Researcher: The target is the bacterial UPF0250 protein PN36_04485.

Target sequence: MNDEDIDLFDFPCEFSLKVMGKSADDFEVLIVKIVRRHCQDLGAVTTRSSKGGKYMSVTVAITAQSRIQLDALYTELSGHERVVMVL

Starting nanobody: EVQLQASGGGFVQPGGSLRLSCAASGATSGARLAGWFRQAPGKEREFVSAILLFTDGIHYYADSVKGRFTISRDNSKNTVYLQMNSLRAEDTATYYCAWMTVRDSDDDYAYWGQGTQVTVSS

Predicted complex (target, then binder):
Amino acid sequence: MNDEDIDLFDFPCEFSLKVMGKSADDFEVLIVKIVRRHCQDLGAVTTRSSKGGKYMSVTVAITAQSRIQLDALYTELSGHERVVMVL
Amino acid sequence: EVQLQASGGGFVQPGGSLRLSCAASGATSGARLAGWFRQAPGKEREFVSAILLFTDGIHYYADSVKGRFTISRDNSKNTVYLQMNSLRAEDTATYYCAWMTVRDSDDDYAYWGQGTQVTVSS
Repeated sequence: MNDEDIDLFDFPCEFSLKVMGKSADDFEVLIVKIVRRHCQDLGAVTTRSSKGGKYMSVTVAITAQSRIQLDALYTELSGHERVVMVL
Repeated sequence: EVQLQASGGGFVQPGGSLRLSCAASGATSGARLAGWFRQAPGKEREFVSAILLFTDGIHYYADSVKGRFTISRDNSKNTVYLQMNSLRAEDTATYYCAWMTVRDSDDDYAYWGQGTQVTVSS
């Protein structure tokens, strides 16, 4: 992260992230695997399909330990070819 | 509560450019993503572009607009912009800005602005 970002979080904090991609049987496992590379323990994992079934989302609860951790996680997720959007 | 003001629409010839603005006021904390959707008469609303509000450089585009549209933000003004270049007739639509959170519900809660009309005609 650089000085352009506003740090609105008191770490450690509870943080939920949502990852969207094309529907596939292995998408949840893929996302969980990526998140586990950055976070030791995961909280709730919720998977939902879009209205038309073409896309799905995986919501993962984590305890974020630092801005550096969040940035690395979001950079990996947003850059992954299977990921349409992370928020 | 967030109030959104979208502006910058208009009439343009094919190949032309427009810049849309979406200014947010009110309780903007907690928003994670801001972006643009569009809807032509008789069609479903479709995603155009979005940008993360708490990171730098992470943004998203629909395939139909990649290379032609550029999203940007100015957090000091709580404003998101969409630079639309090389406009085509199929870009004609009402453009809506939206600001979205993750923590509000399972339903991807979003605040929506009033639409701004973009018309591309030869």

Modeller: All structures and outcomes here are computed predictions, and none reflects a measured affinity.

Researcher: Numbering sequentially along each chain, what does I to M at position 58, in the binder's CDR2, do?

Modeller: It is predicted to diminish binding, so the starting nanobody remains the working design. I58 rests against the target's Y74 and S78. Methionine keeps both and adds T75, so the contacts don't explain the loss, though a more flexible chain may cost more to hold still.

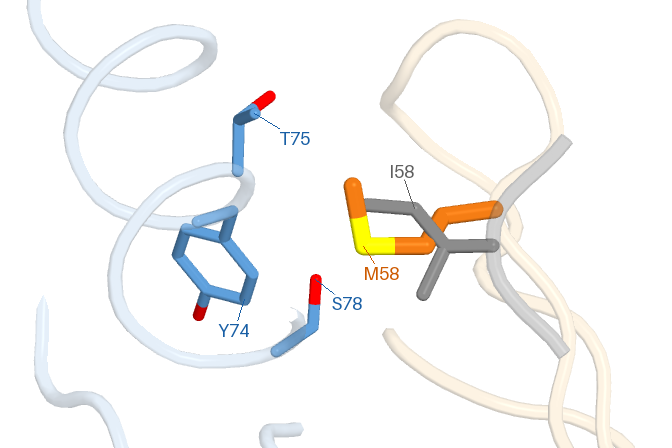
I to M at position 58 beside the target's Y74, T75 and S78, with the old side chain gray, the new one orange and target residues blue. These views use one predicted model apiece and draw its polar contacts as dashes; the text follows the consensus of the predictions, so the two can differ.

Researcher: And T to D at position 55, in the same loop?

Modeller: That is predicted to be tolerated, but isn't kept. Threonine has no consistent partner, while aspartate sits near the target's like-charged D71. The binder shifts and its V102 gains the target's K18, perhaps offsetting any repulsion.

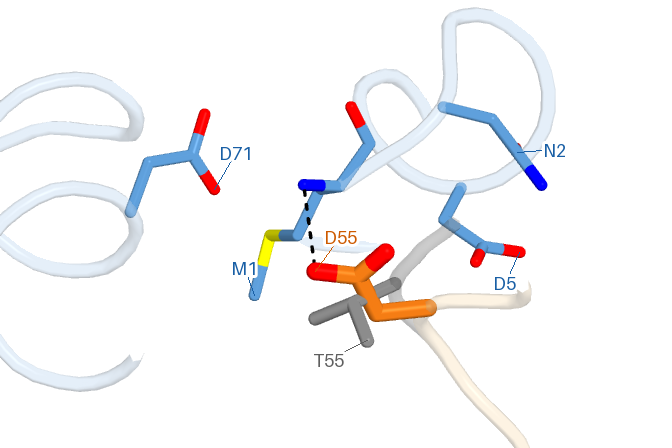
T to D at position 55, with the target's M1, N2, D5 and D71.

Researcher: What about L to F at position 33, in CDR1, with F to I at position 54, in CDR2?

Modeller: The pair is predicted to be damaging and is dropped. L33 normally touches the target's L87, and F54 lies against the target's F15 and Y74, with a backbone hydrogen bond to R67. The variant can't be placed reliably, and neither change can be singled out.

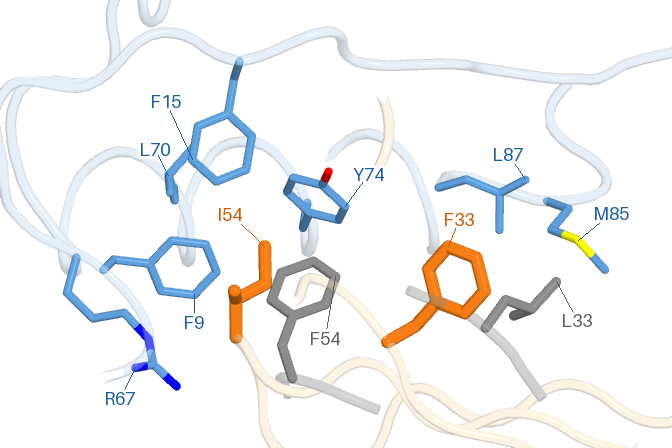
F to I at position 54 and L to F at position 33, with target residues including F15, R67, Y74 and L87.

Researcher: How does L to F at position 52, in CDR2, fare?

Modeller: It is predicted to destabilize the complex, so leucine stays. L52 nestles against the target's Y74 and L87. A rigid ring may fit poorly there, but the variant's placement is too uncertain to tell.

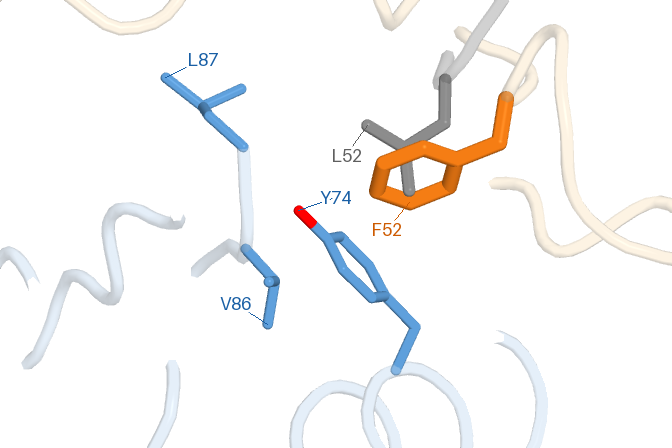
L to F at position 52, with the target's Y74, V86 and L87.

Researcher: And T to F at position 55?

Modeller: This is predicted to boost binding and enters the working design. Where threonine had no lasting contact, the ring meets the target's I6, R67, L70, D71 and Y74, plausibly burying nonpolar surface. The binder also moves: its R32 trades a hydrogen bond to the target's Y74 for a salt bridge with E4, and its F47 reaches the target's V84.

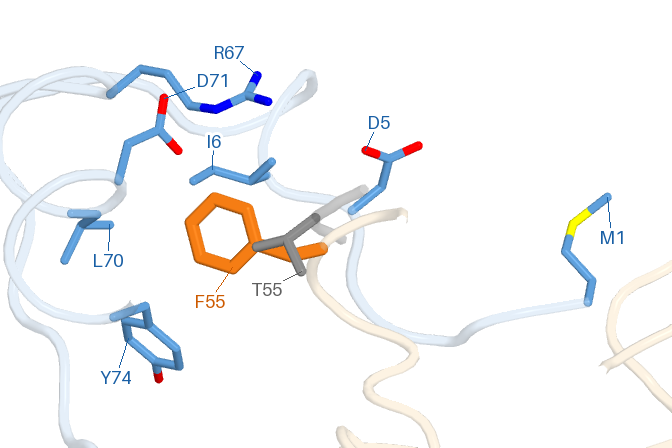
T to F at position 55, with target residues including I6, R67, L70, D71 and Y74.

Researcher: What of A to Y at position 31, in CDR1, with D to L at position 104, in CDR3?

Modeller: Together they are predicted to be neutral, and neither is retained. Alanine and tyrosine alike only graze the target's E4. Leucine gives up aspartate's hydrogen bond to the target's T46 and salt bridge with R48, and leans on S16 and T59 instead, possibly an even trade.

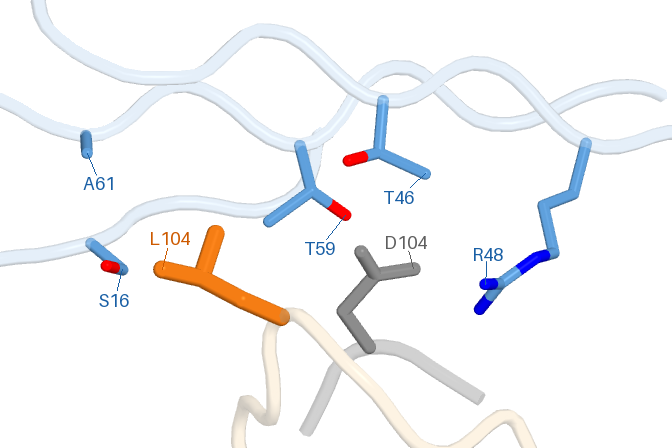
D to L at position 104, with target residues including S16, T46, R48 and T59.

Researcher: Does R to D at position 103, in CDR3, matter?

Modeller: The charge reversal is predicted to be tolerated and is left out. Either residue merely brushes the target's K18, which may be why charge matters little. The binder's R32 regains its bond to the target's Y74, while its D104 loses the target's R48.

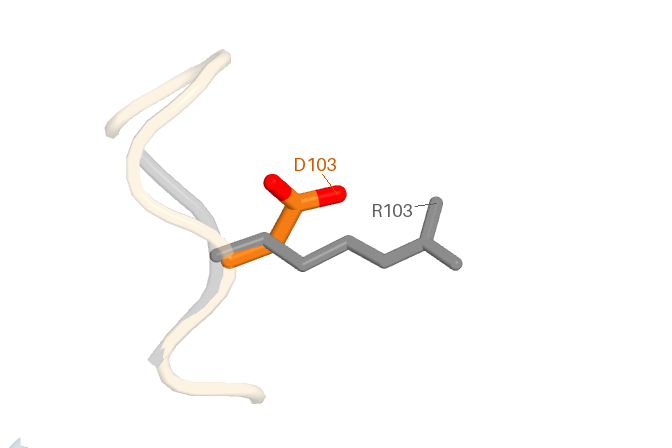
R to D at position 103, with no target residue close enough to draw.

Researcher: What does L to F at position 33 do alone?

Modeller: It is predicted to diminish binding sharply and is rejected. Both side chains touch the target's M85 and L87, but with the ring the binder shifts. Its R32 loses the target's E4 and L87, and its F47 loses V84, though its D108 gains a salt bridge with the target's K18. The ring probably needs more room than this spot offers.

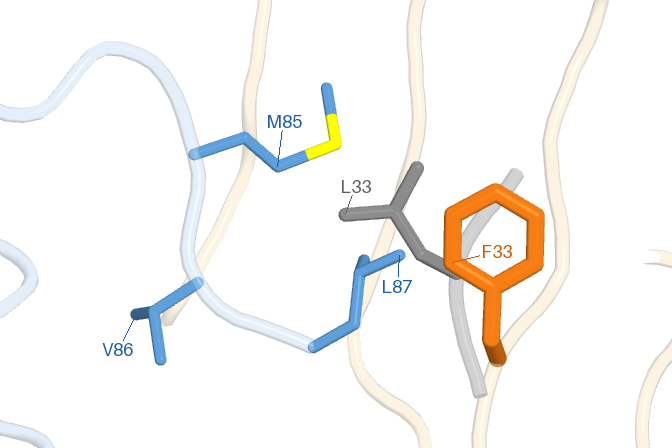
L to F at position 33, with the target's M85, V86 and L87.

Researcher: And L to W at position 33?

Modeller: Tryptophan is predicted to be severely damaging, so L33 stays. It keeps the target's L87 but loses M85, and the binder docks differently, again suggesting a size limit.

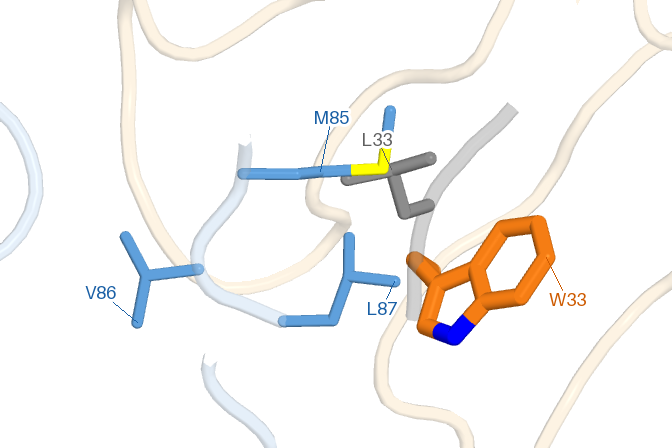
L to W at position 33, with the target's M85, V86 and L87.

Researcher: How about V to T at position 102, in CDR3?

Modeller: It is predicted to leave binding about level, and valine is retained. Threonine, polar but similarly shaped, keeps the target's L17, K18 and L87 and loses S16, while the binder's D104 gains a salt bridge with K18. Shape may count for more than polarity here.

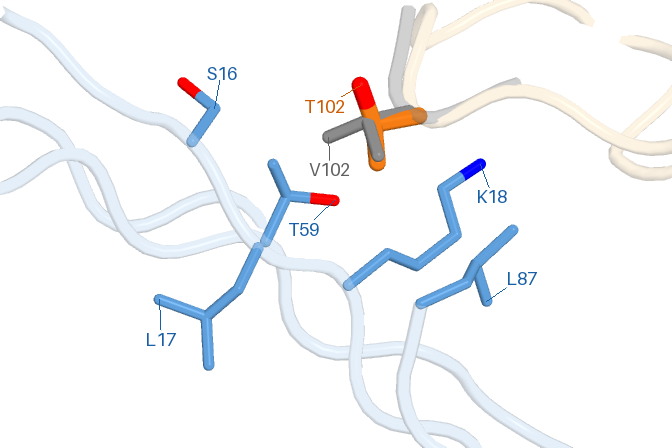
V to T at position 102, with target residues including S16, L17, K18 and L87.

Researcher: What about A to F at position 31 with L to R at position 52?

Modeller: This variant is predicted to be advantageous and becomes the working design. F31 has no stable partner. R52 gives up leucine's contact with the target's L87, but still lies along Y74 and forms a salt bridge with D71. The binder's D56 pairs with the target's R67, and its R32 swaps the target's E4 for the backbone of L87. Arginine looks the likelier contributor, but the changes arrive together.

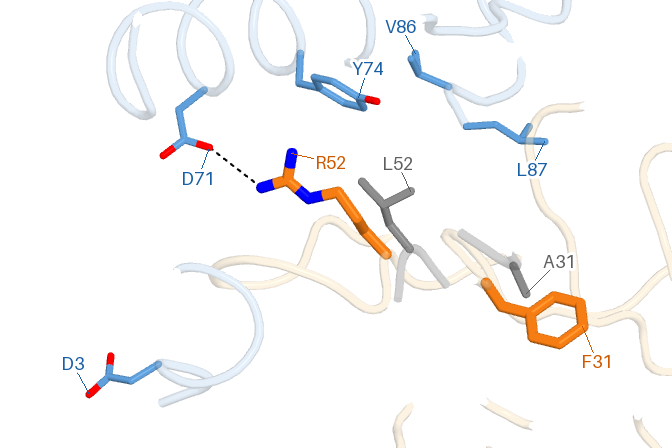
L to R at position 52 and A to F at position 31, with target residues including D71, Y74 and L87.

Researcher: What if we now go back, F to T at position 55?

Modeller: The reversal is predicted to be tolerated, though F55 stays. Threonine loses the contacts with the target's D5, I6, F9, R67, L70 and D71. The binder's R52 exchanges the target's D71 for a hydrogen bond to the backbone of V86. The ring seems to matter less in this background, perhaps because arginine has alternative partners.

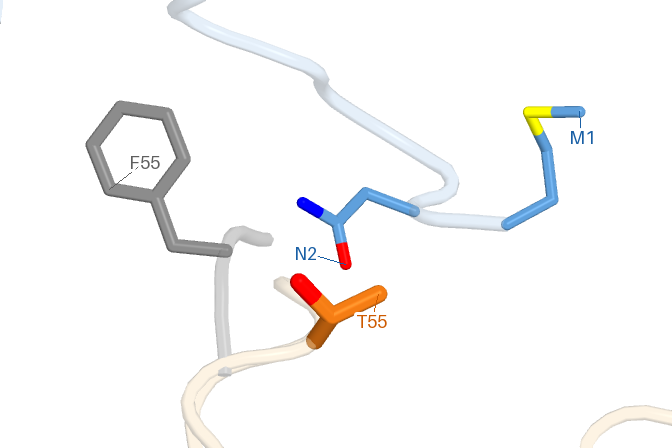
F to T at position 55, with the old binder laid onto the new pose and the target's M1 and N2 drawn.

Researcher: And R to M at position 32, in CDR1, with I to T at position 58?

Modeller: These are predicted to destabilize the complex greatly, and both are discarded. R32 touches the target's F15 and L87 and hydrogen-bonds to the backbone of S16 and L87. Methionine cannot donate such bonds and only touches L87. T58 loses isoleucine's hold on the target's Y74, and the binder shifts. Either change could be responsible.

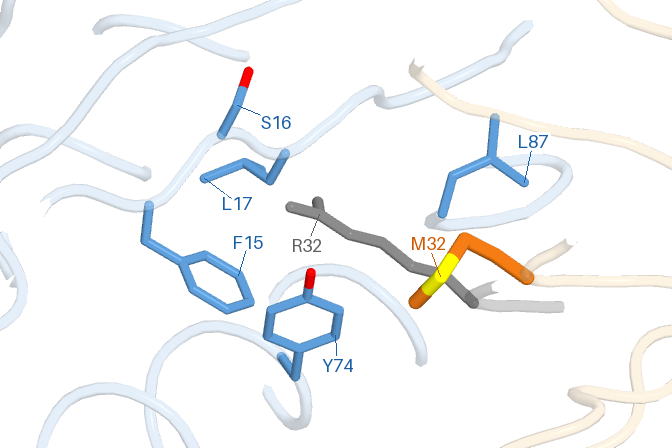
R to M at position 32, with target residues including F15, S16 and L87.

Researcher: How does F to P at position 55 do?

Modeller: Proline is predicted to be neutral and isn't adopted. It replaces the ring's broad contacts with a touch on the target's Y74 and a backbone hydrogen bond to R67. As the binder shifts, its R52 bonds to the target's S78 and V86 backbone, which may compensate.

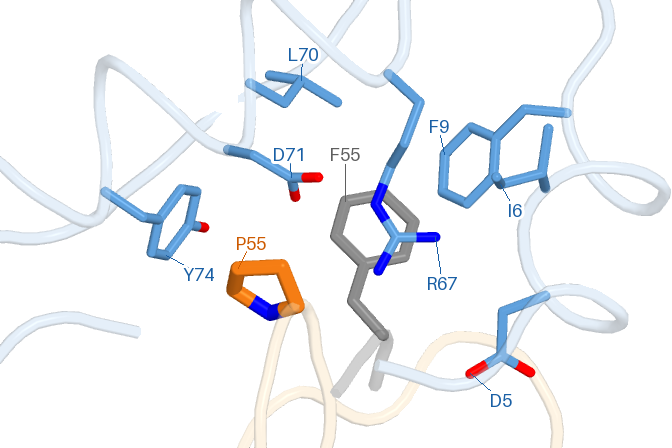
F to P at position 55, with target residues including F9, R67, L70 and Y74.

Researcher: What about R to I at position 52 with F to T at position 55?

Modeller: The combination is predicted to be highly damaging and is set aside. Both new residues touch only the target's Y74, the salt bridge to D71 disappears, and the binder moves. Since T55 alone is tolerated, this points to position 52, at least when the ring is absent. Isoleucine can make none of arginine's polar contacts.

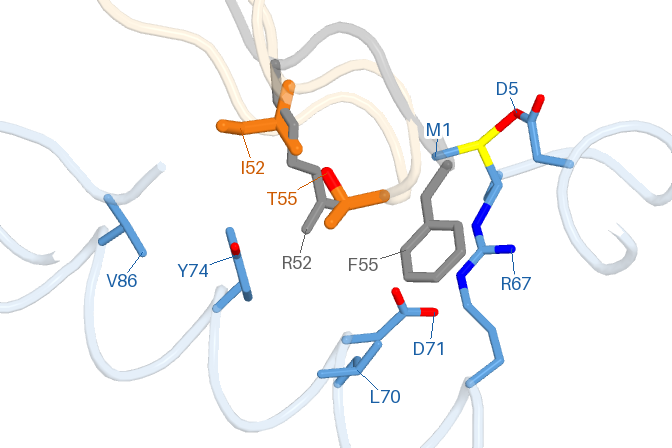
R to I at position 52 and F to T at position 55, with target residues including R67, D71, Y74 and V86.

Researcher: And F to D at position 55?

Modeller: It too is predicted to be tolerated, leaving the working design as it is. Aspartate finds no regular partner, and the shifted binder loses the salt bridges from its R52 and D56 to the target's D71 and R67. The contacts don't explain why this costs so little.

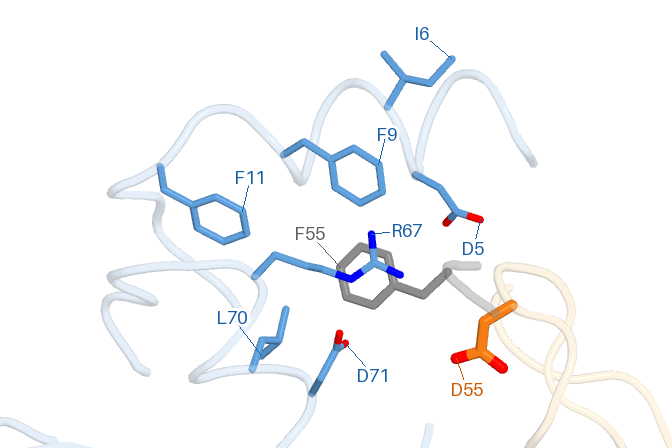
F to D at position 55, with target residues including F9, R67, L70 and D71.

Researcher: What does I to R at position 58 do?

Modeller: Arginine is predicted to diminish binding, so isoleucine remains. The side chain moves from the target's Y74 to S78, and the binder's R52 loses the target's D71 and Y74, turning to S78 and V86. A second long, positive chain may unsettle this patch.

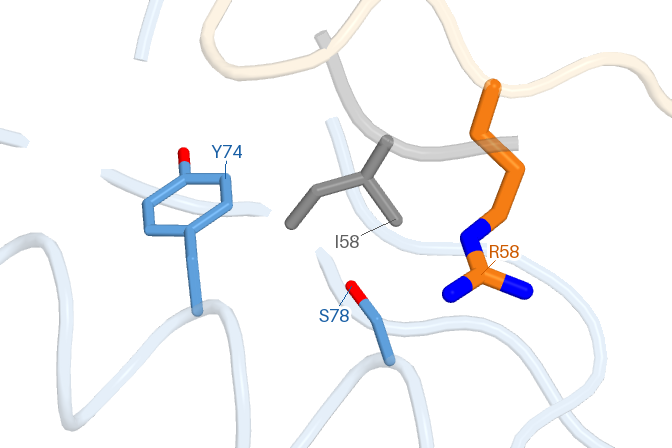
I to R at position 58, with the target's Y74 and S78.

Researcher: And G to S at position 57, in CDR2?

Modeller: It is predicted to stabilize the complex and is kept. Neither residue holds a contact with the target, and the binder's F54 and F55 lose the target's D5 and D71, respectively. The contacts don't account for the gain, though serine might stiffen the loop.

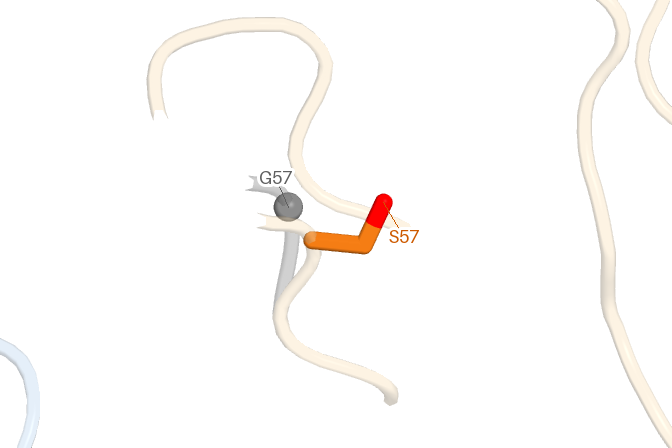
G to S at position 57, with no target residue close enough to draw.

Researcher: Which design is best overall?

Modeller: The one carrying F31, R52, F55 and S57. It is predicted to bind far better than the start, with a confidently modelled interface.

Final design: EVQLQASGGGFVQPGGSLRLSCAASGATSGFRLAGWFRQAPGKEREFVSAIRLFFDSIHYYADSVKGRFTISRDNSKNTVYLQMNSLRAEDTATYYCAWMTVRDSDDDYAYWGQGTQVTVSS

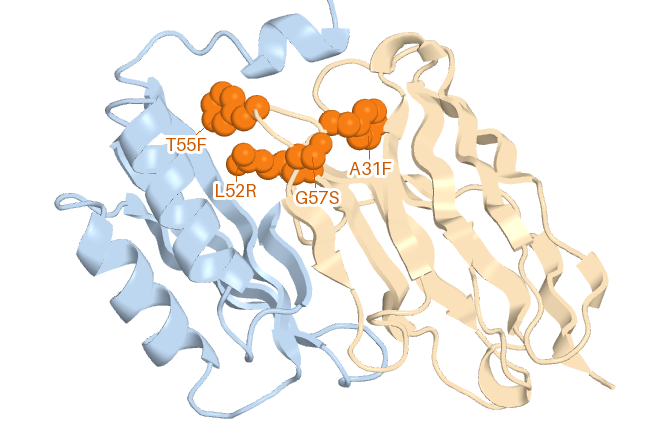
The final complex, with the target pale blue, the binder pale orange and side chains that differ from the start as orange spheres.

Researcher: What does this target want from a binder?

Modeller: The predictions favor covering two patches. On the target's strands, M85 and L87 take nonpolar side chains from the binder's L33, M100 and V102, supported by framework residues F47 and Y60, while the binder's R32 bonds to the target backbone at S16 and L87. Position 33 favors leucine over aromatic rings, and 102 accepts a small branched residue.

On the target's helical face, Y74 is covered by the binder's R52, F54 and I58, and the target's D71 and R67 pair with the binder's R52 and D56. Position 52 appears to favor a long, flexible hydrogen-bond donor, and 58 prefers isoleucine to methionine or arginine. Phenylalanine at 55 helps initially but is replaceable later, serine is favored over glycine at 57, and 103 accepts either charge.

The predictions argue against bulky rings at binder positions 33 and 52 and longer chains at 58. Removing arginine at 32 or 52 also looks risky, though each removal comes paired with another change.